# Nanobody substitutions against protease synthase and sporulation protein PAI 2

Target, PAI 2: MFVPASFAETDTAKLHEFMRRYSFAVLTTHGADGLTANHLPLLLDAEAGPRGRLFGHMARANPQWRQAGGEALAVFSGPHTYVSPTWYEEEGTVPTWNYVAVHAYGRFQIVEDDDELLEILRRSVATYESTMPAPWSFDDSAASVRGQLKAIVGFHVEITRLEGKWKLNQNHPERRRRRVAEELESRDDADSVAIAELMRQSLE

Starting nanobody (both chains numbered sequentially, with no antibody scheme): QVQLQESGGGLVQPGGSLRLSCAASGDMSNADALGWYRQSPGKQRELVATILSWGETNHVYSVKGRFTISRENAKNAWYLQMNSLKPEDTGVYYCHALFLFRPSSWGQGTQVTVSS

All structures and effects described here come from computation, not from experiment.

## F101K

In the binder's CDR3, F101 rests against target L118, R122, F138, A142 and V145. What happens when it becomes lysine?

Result: Predicted affinity falls sharply, and the variant cannot be placed reliably on the target. This largely nonpolar pocket probably suits an aromatic ring much better than a charge that is costly to bury.

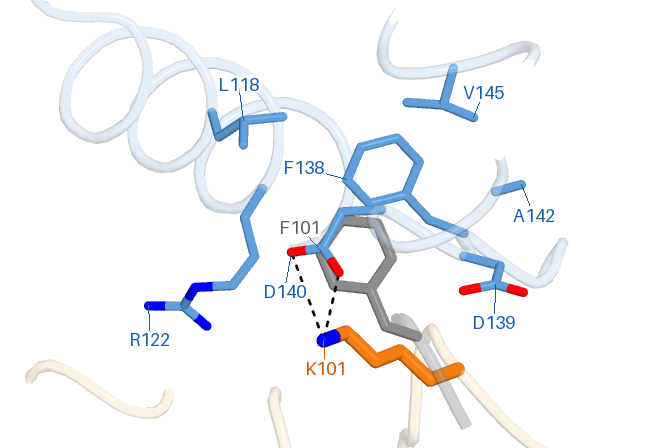
F101K near target L118, R122, F138, A142 and V145, with the old side chain gray, the new one orange and target residues blue. Here and below, any dashes link polar atoms that lie close in one sampled model; the text goes by what most predictions agree on, which may be fewer bonds.

## D32I

The binder's D32, in CDR1, forms a salt bridge with target R122. How does isoleucine fare here?

Result: Predicted binding is far weaker, with no dependable bound position. Isoleucine cannot pair with arginine's charge, which suggests that the salt bridge helps anchor the nanobody.

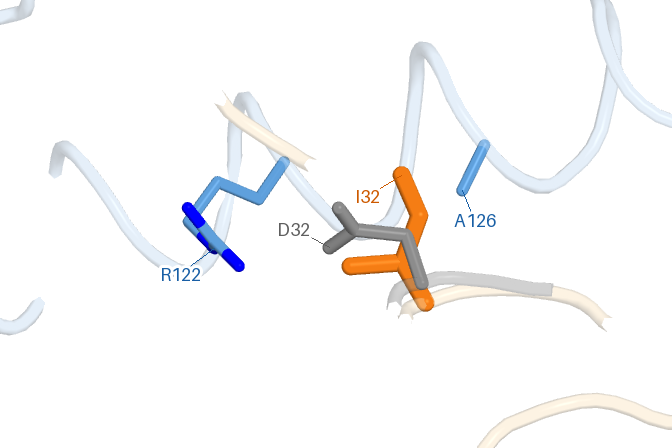
D32I, laid onto the earlier design's pose, with target R122 and A126.

## D32G/N58T

This variant replaces D32, the partner of target R122, with glycine, and CDR2's N58, which grazes target T131, with threonine. What does the pair do?

Result: It is predicted to impair binding greatly, leaving the pose uncertain. Losing the aspartate is a plausible cause, as with D32I, but N58T's share is unknown.

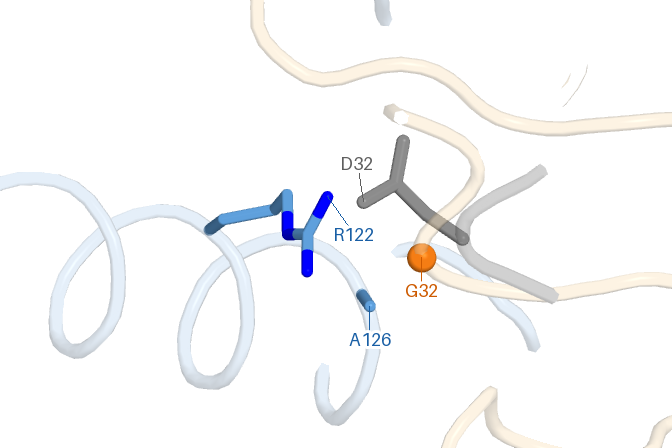
D32G with target R122 and A126.

## D32V/R102K

Here valine replaces the salt-bridging D32, and lysine replaces CDR3's R102, which only brushes target S137. How does binding respond?

Result: Predicted affinity drops steeply, and no trustworthy complex emerges. R102K cannot be judged separately, but every D32 replacement tried fits a need for negative charge beside target R122.

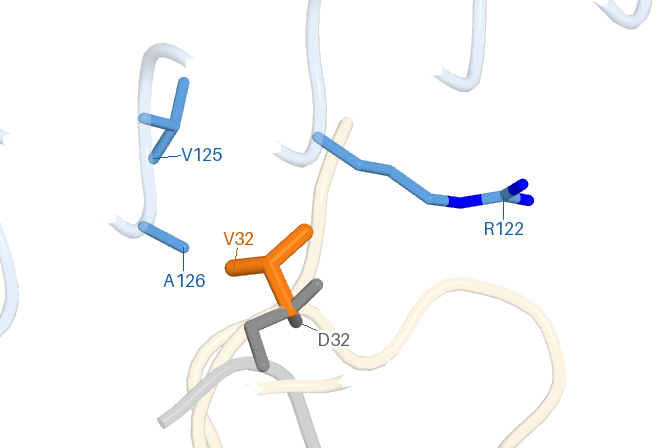
D32V with target R122, V125 and A126.

## F99I

The binder's F99, in CDR3, makes only marginal contact with target S137. What follows from putting isoleucine there?

Result: Predicted binding is much weaker, and the nanobody has no well-defined placement. The contacts do not explain this, though the ring may support CDR3's shape. The starting sequence remains the best design so far.

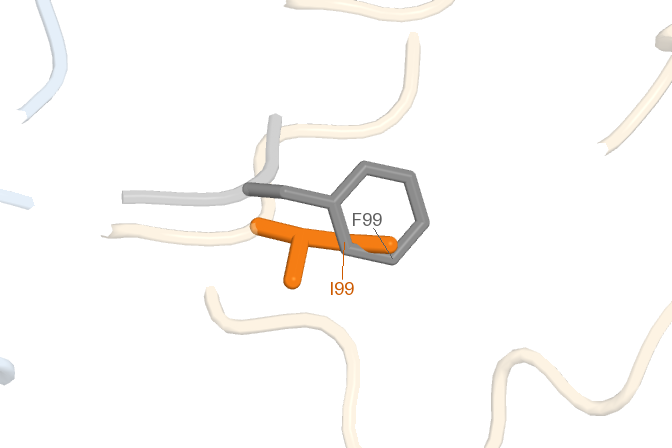
F99I, with no target residue close enough to be drawn.

## L100V

CDR3's L100 lies against target R122, V125, A126, S137 and F138, and its backbone hydrogen-bonds to that of F138. What does the shorter valine do?

Result: L100V is predicted to improve binding and is carried forward. Valine keeps these contacts except the one with S137. Binder D32 now also nestles against target R122, and binder Y37 against target P135. Binder Y61 and K64 lose a hydrogen bond to target E197 and a salt bridge to target E17, respectively. The smaller side chain may let the core of the interface settle more snugly.

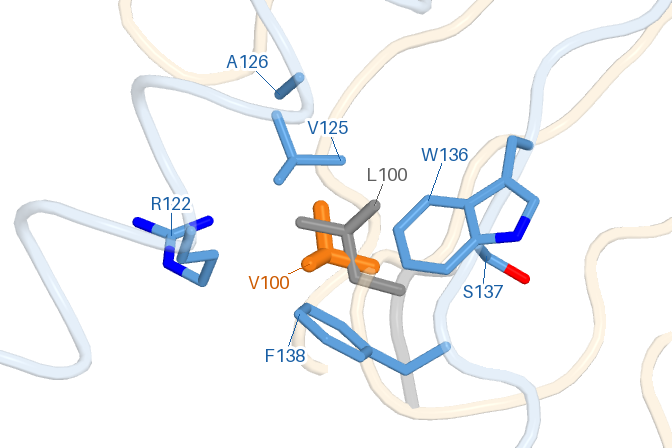
L100V with target R122, V125, A126, S137 and F138.

## S104A

CDR3's S104 lightly touches target S137. What is the effect of removing its hydroxyl?

Result: Predicted affinity falls relative to the L100V design. Alanine makes the same faint contact, so the interface offers no clear explanation. A small polar group may suit this part of the loop better.

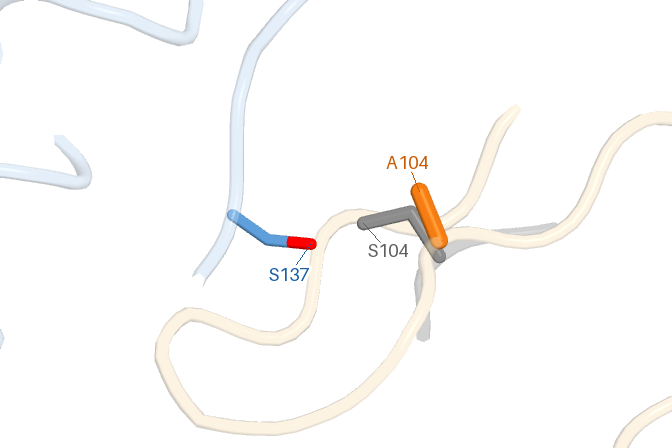
S104A with target S137.

## V100I

The binder's V100 contacts target R122, V125, A126 and F138. How does isoleucine, one carbon larger, compare?

Result: Predicted binding is weaker, so valine stays. Isoleucine touches the same residues and keeps the backbone bond to F138. Binder N30 gains a backbone hydrogen bond to target R122 and binder L98 meets target P135, but binder D32 loses its close packing with R122. Like leucine, isoleucine may be a little bulky for this site.

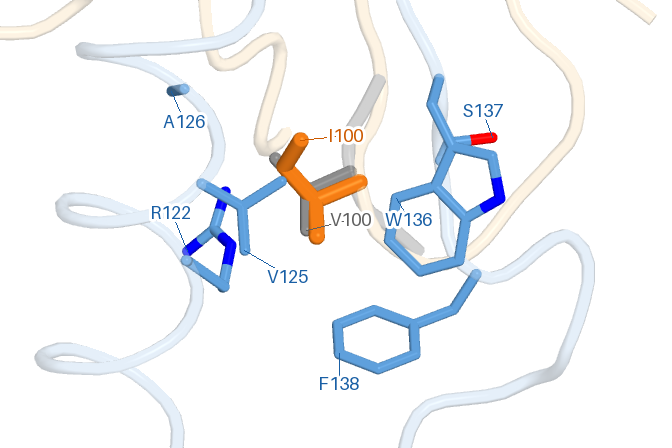
V100I with target R122, V125, A126 and F138.

## E56I/F99I

CDR2's E56 leans on target R20 and forms a salt bridge with it, while CDR3's F99 skims target S137. What if both become isoleucine?

Result: Predicted affinity falls far below that of the best design so far. I56 still touches R20 but cannot form the salt bridge, and I99 has no consistent target partner. Packing is lost between binder D32 and target R122 and between binder L52 and target A126, as is binder V100's backbone bond to target F138. F99I was damaging alone and could account for much of this, so the cost of E56I is unclear.

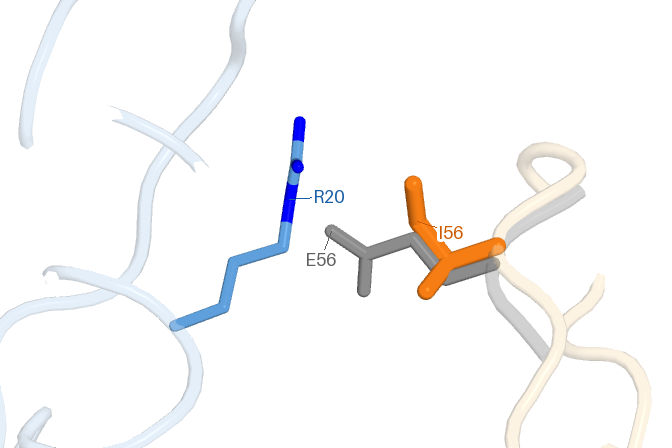
E56I with target R20.

## S53R/S104N

Two binder serines sit at the fringe of the interface, S53 of CDR2 by target R122 and S104 of CDR3 by target S137. How do arginine and asparagine fare in their places?

Result: Predicted affinity rises, and both substitutions join L100V in the best design so far. R53 forms a salt bridge with target E119, though it also approaches the positive R122. N104 hydrogen-bonds to the backbone of target P135, and binder W54 gains contact with R122. Either new polar interaction could help, and neither substitution is tested alone.

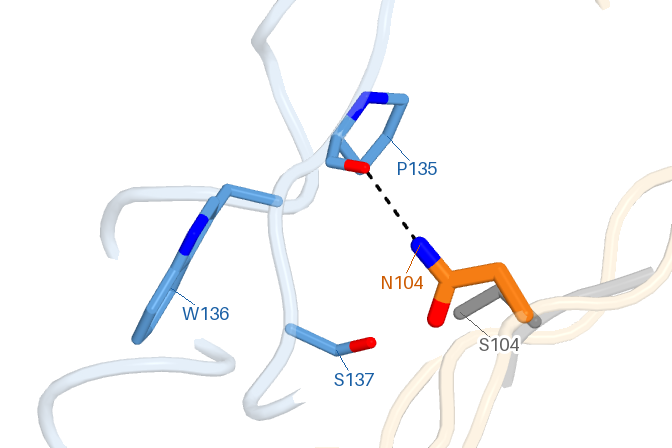
S104N with target P135, W136 and S137.

## R53G/W54Q

In CDR2, R53 pairs with target E119, and W54 covers target R122, R123 and A126. What do glycine and glutamine do here?

Result: Together they are predicted to impair binding and are not kept. G53 makes no lasting target contact, and Q54 reaches only R123. The loss could reflect the missing salt bridge, the missing aromatic surface against the target helix, or both.

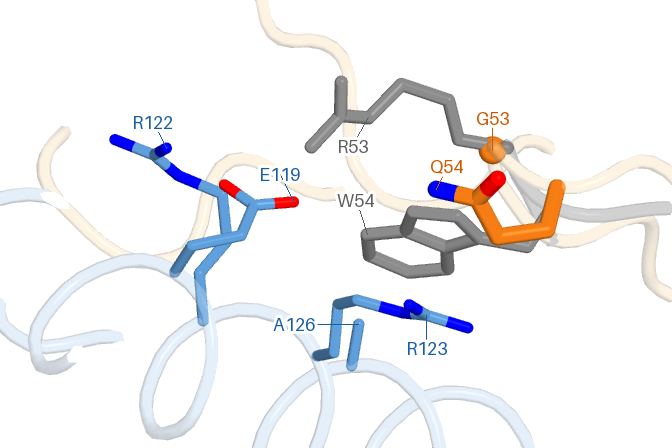
R53G/W54Q with target E119, R122, R123 and A126.

## P103K

CDR3's P103 has only glancing contact with target S137 and F138. What changes with lysine?

Result: Predicted binding is stronger, and P103K is added to the best design so far. K103 hydrogen-bonds through its backbone to target D139. Binder F101 gains packing and a backbone-to-backbone hydrogen bond with target S141, and binder L98 meets target E129. Replacing proline frees a backbone NH and relaxes the chain, which may matter more than lysine's charge.

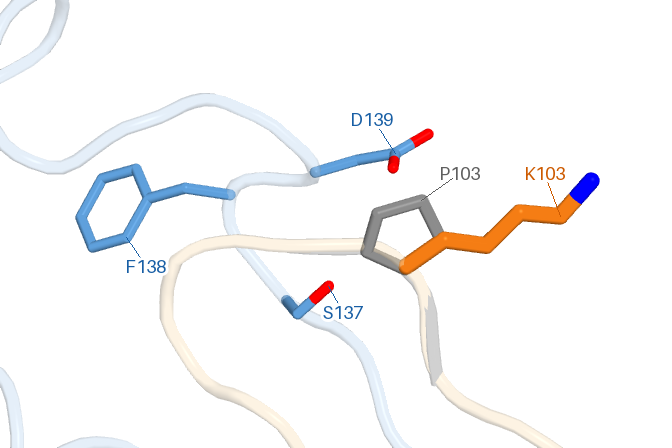
P103K with target S137, F138 and D139.

## V100W

The binder's V100 sits among target R122, V125, A126 and F138. What happens with a large aromatic side chain there?

Result: Predicted affinity falls, and valine is retained. W100 reaches target L118, L121 and V145 but gives up A126 and the backbone bond to F138. Binder F101 loses target L118 and R122, and binder F99 loses its backbone hydrogen bond to target S137. New bonds from binder K64 to target E17 and from binder N104 to target W136 and S137 do not compensate. Tryptophan seems to compete with F101 for its pocket.

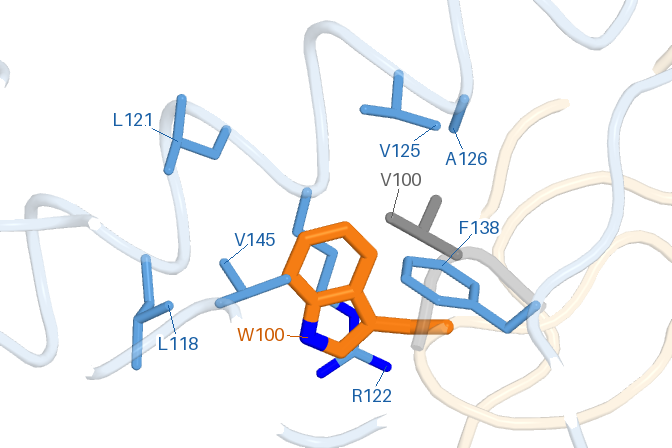
V100W with target L118, L121, R122, V125, A126, F138 and V145.

## F101K in the S53R/L100V/P103K/S104N background

The binder's F101 now touches target S141 as well as L118, R122, F138, A142 and V145. How does lysine fare in this setting?

Result: Predicted binding is again far weaker, with no credible docking position. The interactions gained elsewhere apparently cannot offset a charge in this nonpolar pocket.

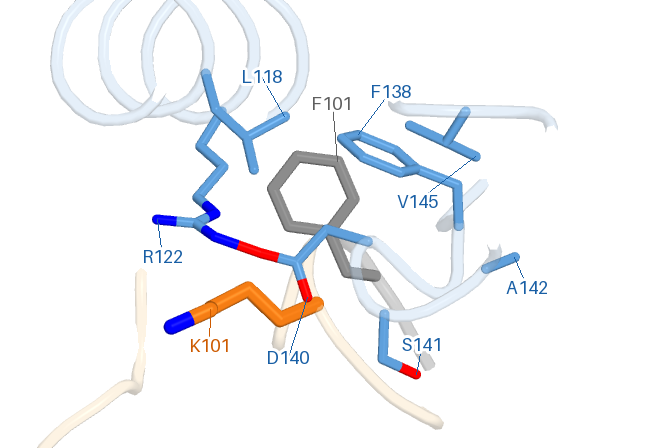
F101K with target L118, R122, F138, S141, A142 and V145.

## N104K

CDR3's N104 hydrogen-bonds to the backbone of target P135. What does a longer, charged side chain do?

Result: N104K is predicted to impair binding severely. The bond to P135 persists, but binder Y37 loses contact with that proline, and the backbone bonds from binder F101 to target S141 and from binder K103 to target D139 disappear. Lysine's length or charge may disturb how CDR3 lies along the target loop.

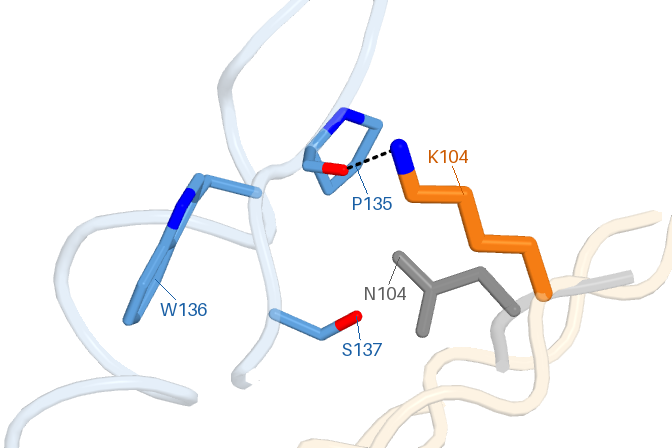
N104K with target P135, W136 and S137.

## The final design

The best design overall carries S53R/L100V/P103K/S104N. Its predicted binding is much stronger than that of the starting nanobody, and its interface is modelled with confidence.

Final sequence: QVQLQESGGGLVQPGGSLRLSCAASGDMSNADALGWYRQSPGKQRELVATILRWGETNHVYSVKGRFTISRENAKNAWYLQMNSLKPEDTGVYYCHALFVFRKNSWGQGTQVTVSS

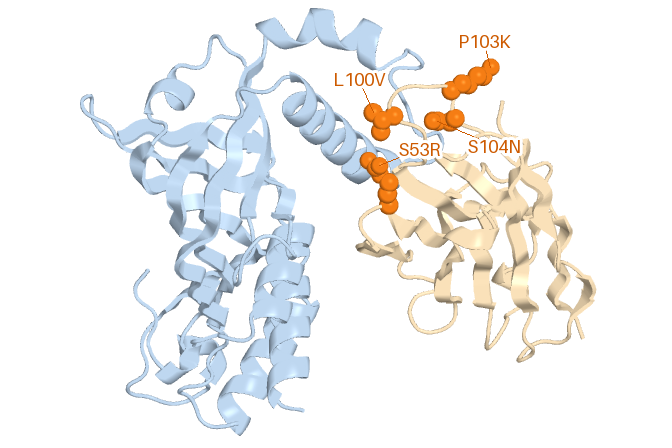
The final complex, with the target pale blue, the binder pale orange and side chains that differ from the start as orange spheres.

## What this target wants from a binder

The predictions favor a nonpolar CDR3 core. Binder position 101 suits phenylalanine, filling the pocket lined by target L118, F138, A142 and V145. Position 100 suits the compact valine over leucine, isoleucine or tryptophan.

Around this core, they favor pairing with the target's helical charges, most clearly through aspartate at binder position 32 for target R122. Binder R53 opposite target E119, E56 opposite target R20 and the aromatic W54 also look useful, although each is changed only alongside another substitution. Binder Y37, L47, T50 and L52 add contacts within target residues 126 to 135 but are untested.

Along the target loop from P135 to S141, the predictions favor hydrogen bonds involving the backbone, with lysine rather than proline at binder position 103 and a modest polar side chain such as asparagine at 104. They argue against lysine at 101 or 104, alanine at 104, extra bulk at 100, removing the charge at 32, and isoleucine in place of F99, which matters despite its sparse contact with the target.